The surface covered here, on the actinomycete tyrosine-protein kinase PtkA, is made of several short helical stretches and neighbouring loops, with acidic, basic and nonpolar side chains close together. No binder below has been made or assayed; all structures and binding outcomes are computed.

The target sequence: MGVDTIGGVRFPVVLFDLDGTVVDSGAIILASMRHAAREVLGIEPPDEELMATVGGPGLEAQMRALAPDRVEELVTVYRAHNEPLHDALVCCEGIDDVLVQLKDEGRRLGIVTAKRRVTVELAFASVPLGHLFEVVVGGDETQRHKPHPEPLLLAAKRMGVDPDECAYVGDSPFDVRSAKAAGMHAVAVTWGGIHDREKLEREEPDAIVDTAEELLNVL

The starting minibinder, 65 residues long: NLERQKAQLRAKIAALLQIYFGNDDDDDDDDDDDQSEATYNAIYAAFAKYTLEELKETIQRLIRL

Co-folded model of the target and the binder:
């Protein structure tokens, strides 16, 4: 049964991060980060180091944090490895049912992601949920990136709504920070497998949930 | 070779700090690239006196943010 909306908070617009929130991509991101580090740099950094900045400012900045003098090469090798792996991508557990239910309730949905638009298309080819989202803002569509609010504000502008009508749902500390900076309700999810719960809690989201079904209780 | 290792770790720290804390709405004027580079260089310089071990410890703390 759905959420009781009598006297409660309701968000007619719900924006979602993609990686680790809608699509279960943590493993392919890690595999490709390992591959790029090994092939370009000859090193095997700890997983925590490789994944620390995932979900934030995008691939170039992530590679700059890894090796500032090898960014272009790292990006090229990463993409060549990562893009084919999208063929096996699946949605995060239960999110497909939740997205359908939100649409059935009349909510408008959007994607705001650090992924480039072409990579979003690869994800939705394997995880065919793209038709549920009214707008997609890819990482290549703004000059500023999460935790900056610009990508979220662009999505709201394209949908013709104010930020206070929006919730943003994401699995990274960058998602929580960008939502708060945008004046949106910040919902953190813990199922991404990329950032641990403690990192999310430190950002003080308006809600934090452990299963996709719980989203129906806080949106 | 030690100096090169330290320079690489300092650059990594500067990149991480900009990712976590360098986000500034006021920097969207015509010279935004110059301000971002100046911020990066200031961060890089701030760690000039750190030992290699201190730089490694700093990176570990930043990764956990």
């Amino acid at each position: 049964m759905g959420v009781d909306t009598i006297g409660g908070v309701r968000f007619p617009v719900v924006l979602f991060d993609l990686d680790g929130t809608v699509v279960d991509s943590g493993a392919i991101i890690l595999a490709s980060m390992r591959h790029a580090a090994r092939e370009v740099l000859g090193i095997e950094p700890p997983d925590e180091e490789l994944m620390a900045t995932v979900g934030g400012p995008g691939l170039e900045a992530q590679m700059r944090a890894l090796a500032p003098d090898r960014v272009e090469e790292l990006v090229t090798v990463y993409r060549a490895h990562n893009e084919p792996l999208h063929d096996a991508l699946v949605c995060c557990e239960g999110i497909d049912d939740v997205l359908v239910q939100l649409k059935d309730e009349g909510r408008r949905l959007g994607i705001v992601t650090a992924k480039r638009r072409v990579t979003v298309e690869l994800a939705f080819a394997s995880v065919p949920l793209g038709h549920l989202f009214e707008v997609v803002v890819g990482g290549d569509e703004t000059q500023r990136h999460k935790p900056h609010p610009e990508p979220l504000l662009l999505a709201a502008k394209r949908m013709g709504v104010d930020p206070d009508e929006c919730a943003y749902v994401g699995d990274s500390p960058f998602d929580v920070r960008s939502a708060k900076a945008a004046g949106m309700h910040a919902v953190a999810v813990t199922w991404g497998g990329i950032h641990d719960r403690e990192k999310l809690e430190r950002e003080e989201p308006d809600a934090i949930v452990d299963t996709a079904e719980e989203l129906l209780n806080v949106l | 070779n030690l100096e090169r290792q330290k320079a690489q770790l300092r650059a990594k720290i500067a990149a991480l700090l900009q990712i976590y804390f360098g986000n500034d709405d006021d920097d969207d004027d015509d010279d935004d690239d110059d301000q971002s580079e100046a911020t990066y260089n200031a961060i890089y310089a701030a760690f000039a006196k750190y030992t290699l071990e201190e730089l490694k410890e700093t990176i570990q703390r930043l990764i956990r943010l």

Each candidate carries a few swaps in the binder and is compared with the baseline, the best design so far. The starting design has no reliable docked position.

The first candidate combines Leu16→Gly in helix 1 with Asp25→Glu and Leu65→Met in loops, and is predicted to lose affinity. Neither design docks convincingly, so no contacts explain the difference. The start remains the baseline.

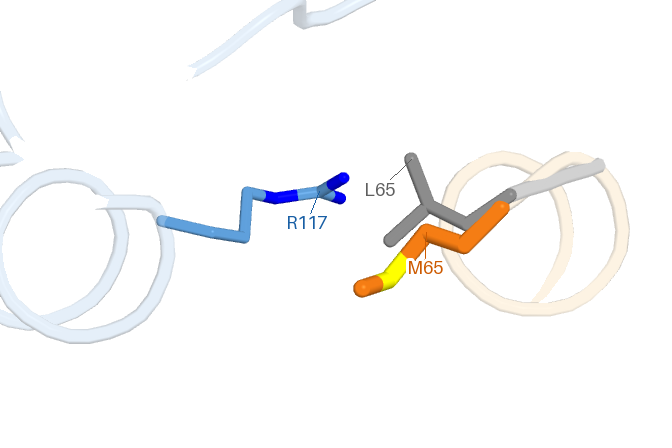
Leu65→Met is overlaid near the target's Arg117, with the old side chain gray, the new one orange and target residues blue. Here and below, any dashes link polar atoms that lie close in one sampled model; the text goes by what most predictions agree on, which may be fewer bonds.

The candidate with Ile19→Ser in helix 1, Asp28→Tyr in a loop and Ile63→Phe in helix 3 is predicted to bind worse. Again there is no dependable interface to read, and the swaps are dropped.

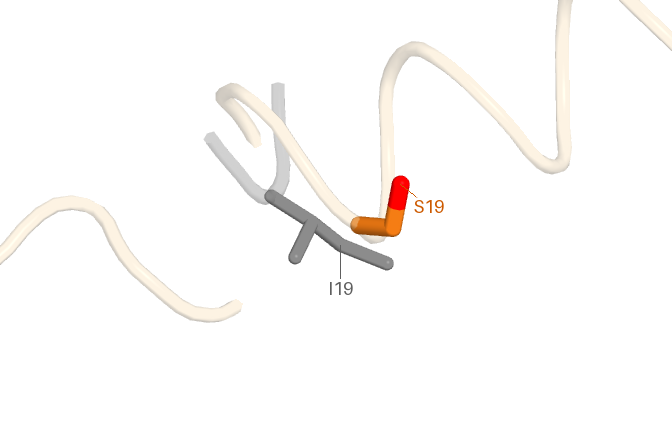
Ile19→Ser is overlaid, with no target residue near enough to draw.

With Lys12→Arg and Leu65→Met, the complex is expected to form more readily. A defined binding mode appears. Arg12, in helix 1, makes a salt bridge to the target's Glu49, hydrogen-bonds to the backbone of Ala65 and Leu66, and lies against Leu66 and Pro68. The binder's Met65 only grazes the target.

Arginine's flat guanidinium group can engage several acceptors at once more easily than lysine's amine. That makes Arg12 the likelier contributor, though it is not tested alone. Both swaps enter the baseline.

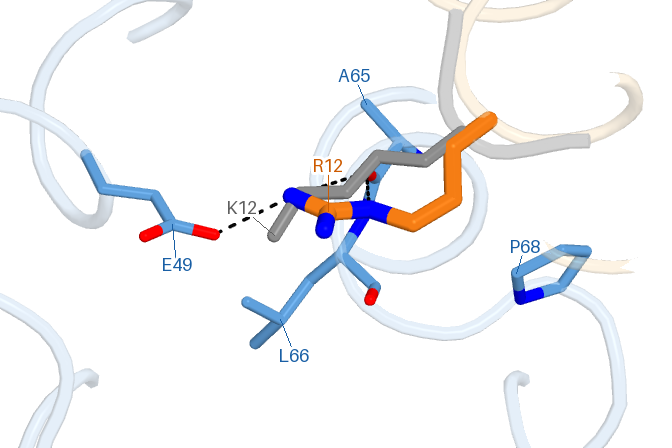
Lys12→Arg is shown with the target's Glu49, Ala65, Leu66 and Pro68.

Under Ile19→Leu and Ile63→Met, the modelled interaction is strongly disfavoured, and docking becomes unreliable. Ile19 had rested on the target's Thr53, Pro57, Ala61 and Phe174. Ile63 had sat against the target's Glu48, Glu49 and Ala52, with a backbone hydrogen bond to Lys199. Both replacements are still hydrophobic, so shape may matter at one or both sites. Neither is kept.

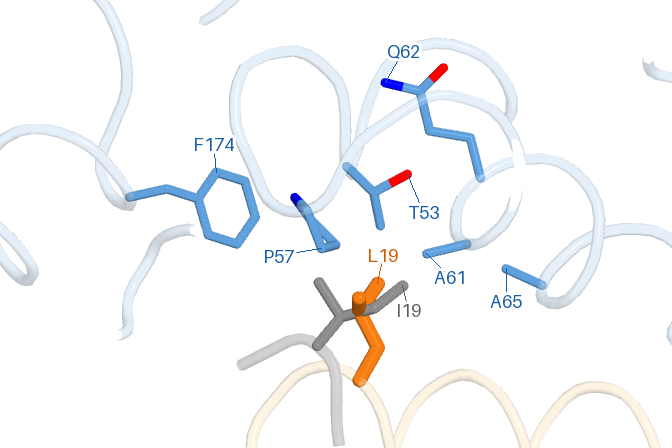
Ile19→Leu is shown among target residues including Thr53, Pro57, Ala61 and Phe174.

When Arg12→Glu, Asp32→Glu and Arg64→Glu are introduced, the predicted complex is much weaker and has no settled arrangement. Glu12 would put a negative charge beside the target's Glu49, with no side-chain donors for the nearby backbone, which is a plausible cause. However, Asp32 in helix 2 also loses its contact with the target's Arg144, and the binder's Arg64 its backbone hydrogen bond to Arg202. The baseline stands.

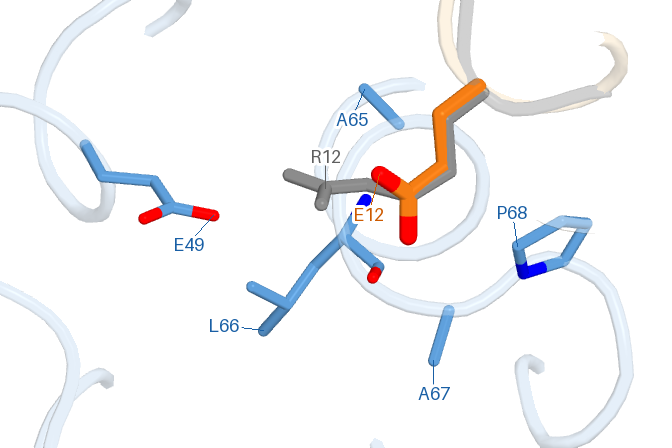
Arg12→Glu is overlaid beside the target's Glu49, Ala65, Leu66 and Pro68.

After Ile19→Val, Asn23→Gln and Asp26→Gln, computed affinity falls. Valine, one carbon shorter, keeps the target's Thr53, Pro57 and Phe174 but no longer reaches Ala61. In the binder's loop, Gln26 gives up the backbone hydrogen bond that Asp26 made to the target's Arg144. Gln23 gains a hydrogen bond to the backbone of the target's His145, and the binder's Asp25 gains one to His148. These additions apparently do not make up for the losses, and the candidate is set aside.

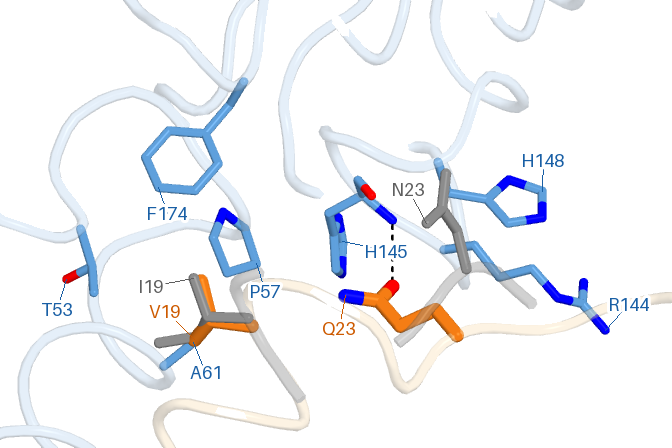
Ile19→Val and Asn23→Gln are shown with target residues including Thr53, Pro57, Ala61, His145, His148 and Phe174.

The candidate with Gln8→Asn, Leu16→Tyr and Tyr20→His, all in helix 1, is predicted to bind better. Leu16 touched only the target's Ala65, whereas the larger tyrosine also covers Thr53. His20 keeps a ring against the target's Phe174 and hydrogen-bonds to Arg177 through its side chain, where Tyr20 used its backbone. Position 8 skims the target's Pro68 and Asp69 either way. Broader packing and the new polar contact could each help, and all three swaps are carried forward.

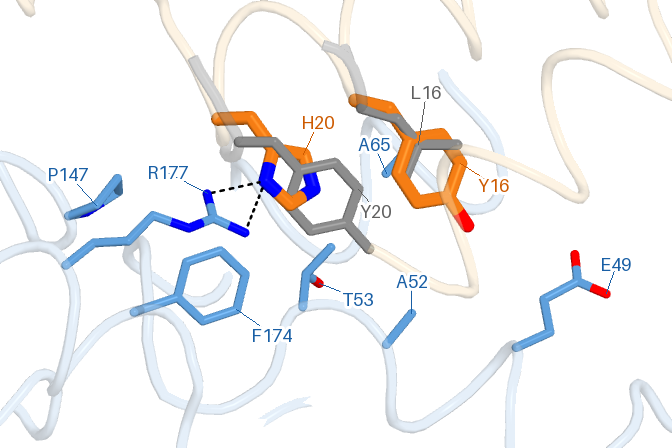
Leu16→Tyr and Tyr20→His are shown with target residues including Thr53, Ala65, Phe174 and Arg177.

With Gln5→Glu in helix 1 and Asp31→Glu in helix 2, the complex is expected to form about as readily. Position 5 has no lasting target contact in either form, and position 31 loses only a faint touch on the target's Gln143. The baseline is unchanged.

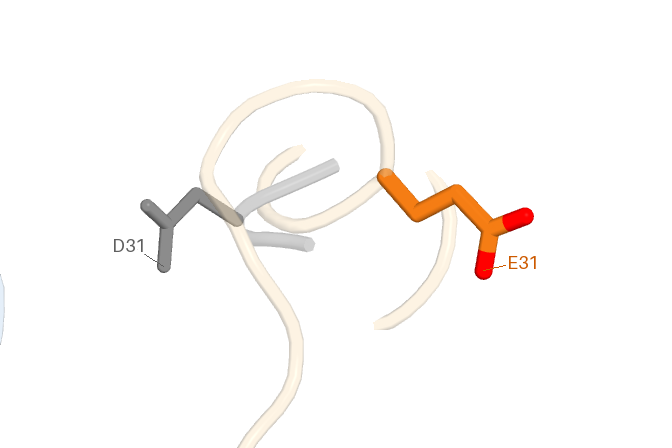
Asp31→Glu is overlaid, with no target residue within drawing range.

Under Asn23→Leu, Asp26→Gly and Asp30→Ser, the modelled interaction is favoured. Leu23 loses the contact Asn23 had with the target's Arg144. Position 26 trades a brush with Arg144 for equally light touches on the target's Glu60, Arg64 and His145, while position 30 stays off the interface.

These contacts hardly explain the gain. The binder's His20 does add a backbone hydrogen bond to the target's Arg177, so a more flexible, less acidic neighbouring segment may let helix 1 settle better. This becomes the baseline.

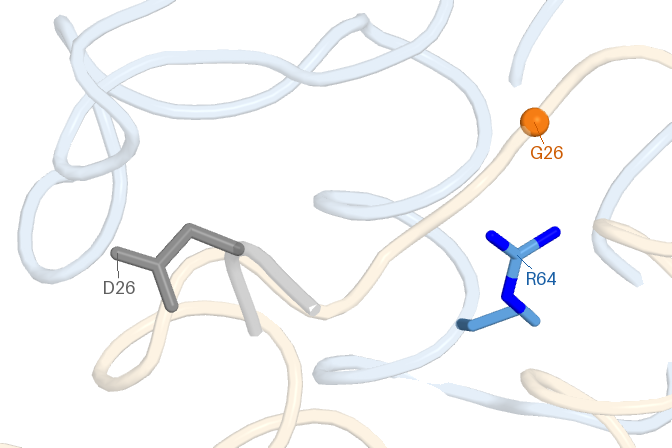
Asp26→Gly is overlaid near the target's Arg64.

When Gly22→Leu, Asp24→Glu and Arg64→Phe are introduced, the predicted complex is far weaker, with no trustworthy placement. In this baseline, the binder's Arg64 forms a salt bridge with the target's Glu48, which phenylalanine cannot do. Gly22 lay close to the target's loop around His145 and Pro147, where leucine may not fit, and Asp24 rested on the target's Ala61. Any of the swaps could be responsible, and all are discarded.

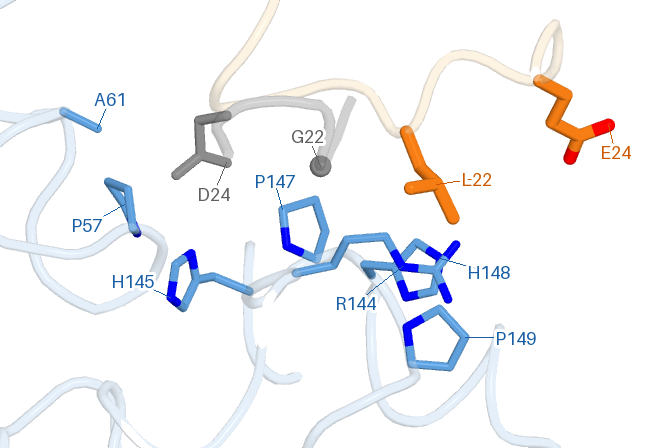
Gly22→Leu and Asp24→Glu are overlaid near target residues including Pro57, Ala61, His145 and Pro147.

After Asp25→Val and Asp31→Glu, computed affinity drops sharply, and the binder no longer docks reliably. Asp25 only brushed the target's Gln143 and Asp31 had no stable contact, so the interface offers little explanation. Glu31 was tolerated on an earlier baseline, which casts suspicion on Val25, perhaps through a change in loop shape. Neither swap is retained.

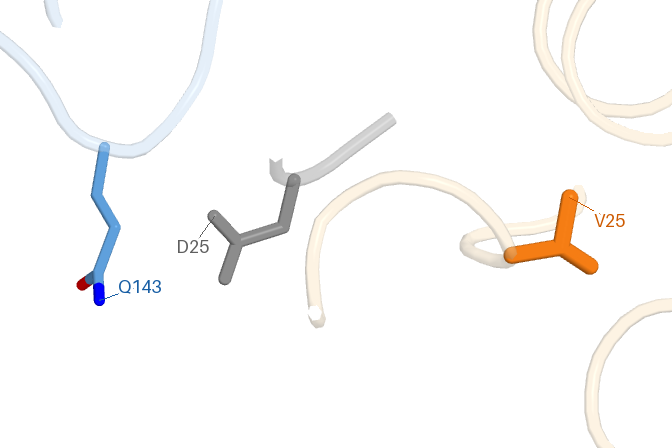
Asp25→Val is overlaid beside the target's Gln143.

The candidate with Asp25→Val, Ile59→Val and Gln60→Leu is predicted to bind much worse. The two helix 3 positions make no persistent target contact before or after, and Val25 merely loses the touch on Gln143. An indirect effect on the binder's conformation is possible, and Val25 is again present. The baseline holds.

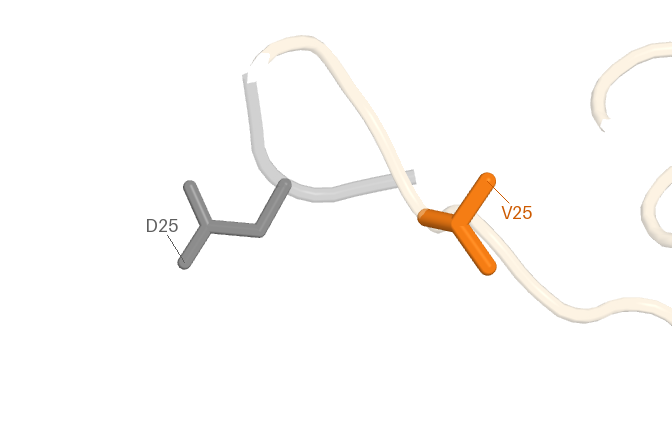
Asp25→Val is overlaid, with no target residue close enough to appear.

With Ile19→Leu, Asp25→Ala and Arg64→Ala, the complex is expected to form far less readily, and its arrangement becomes uncertain. Ala64 cannot pair with the target's Glu48, and leucine again changes the shape presented to the patch around the target's Pro57 and Phe174. With Asp25 replaced too, the cause cannot be separated out. The swaps are dropped.

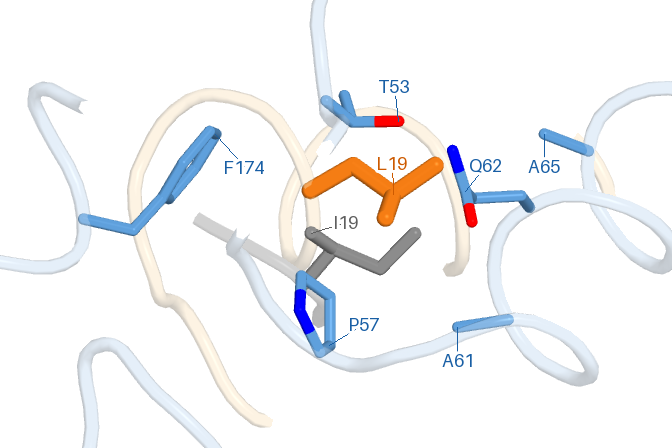
Ile19→Leu is shown with target residues including Thr53, Pro57, Ala61 and Phe174.

Under Asn1→Ser and Asp24→Asn, the modelled interaction is essentially unaffected. The binder's first residue stays clear of the target. Asn24 exchanges aspartate's packing on the target's Ala61 for glancing contacts with Pro57, Ala61 and His145, suggesting that the charge here is dispensable. The baseline stays.

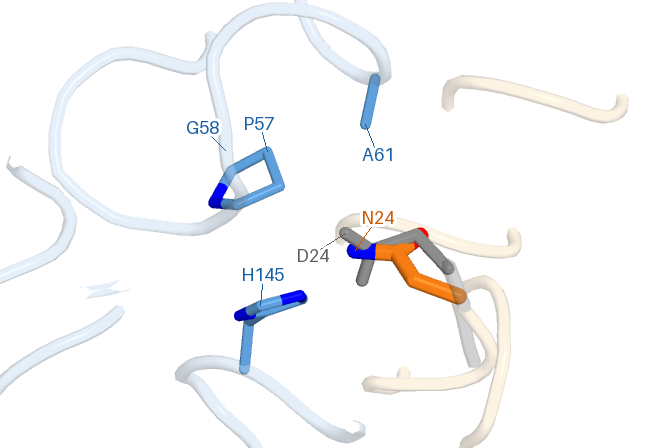
Asp24→Asn is shown with the target's Pro57, Gly58, Ala61 and His145.

When Arg12→Ile, Tyr16→Leu and Asp25→Asn are introduced, the predicted complex is much weaker and loses its defined placement. Isoleucine can make neither the salt bridge to the target's Glu49 nor arginine's hydrogen bonds to the target backbone. Leucine at 16 previously fell short of the target's Thr53, and Asp25 changes once more. None of these swaps is adopted.

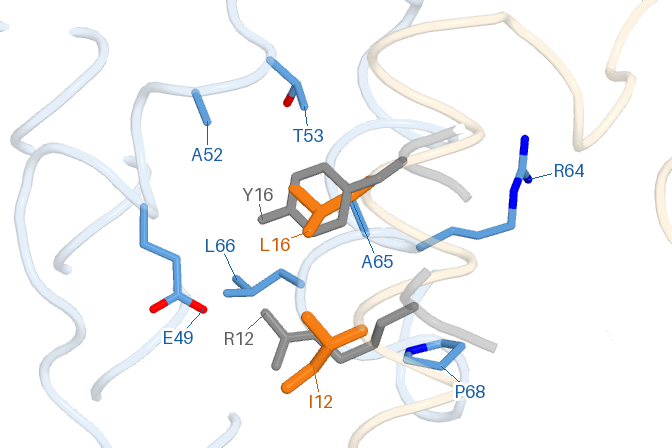
Arg12→Ile and Tyr16→Leu are overlaid near target residues including Glu49, Thr53, Ala65 and Leu66.

The best design overall is the candidate that introduced Leu23, Gly26 and Ser30, which also inherits Asn8, Arg12, Tyr16, His20 and Met65. It has a confidently modelled interface and is predicted to bind far better than the start.

Its sequence: NLERQKANLRARIAAYLQIHFGLDDGDDDSDDDDQSEATYNAIYAAFAKYTLEELKETIQRLIRM

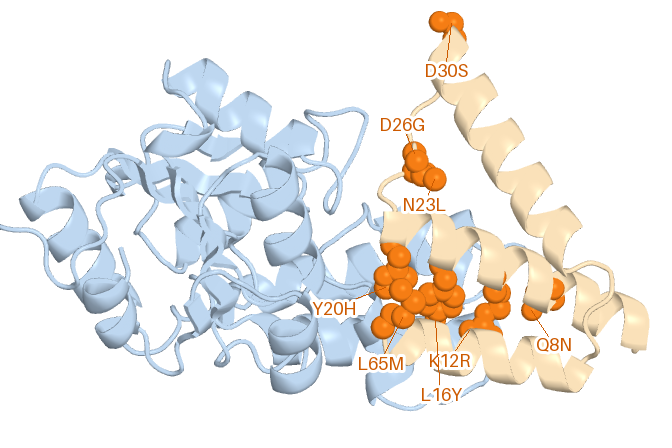
The final complex shows the target in pale blue and the binder in pale orange, with side chains changed from the start as orange spheres.

For this target, the predictions favor a binder whose first helix carries most of the interface. Arginine at 12 engages the target's Glu49 and nearby backbone, while the small Ala11 and Ala15 fit against the target's Pro68 and Arg64/Ala65, respectively. Tyrosine at 16 spans Thr53 and Ala65, isoleucine at 19 fills the patch between Thr53, Pro57, Ala61 and Phe174, and histidine at 20 meets Phe174 and Arg177. From helix 3, the binder's Ile63 supplies packing and its Arg64 a positive charge for the target's Glu48. Loop position 24 appears to accept aspartate or asparagine.

The predictions argue against removing the positive charge at binder positions 12 or 64, reshaping Ile19 or Ile63, or replacing Asp25 despite its slight contact, and possibly against bulk at Gly22. Since every swap came with others, these preferences remain inferences from combinations.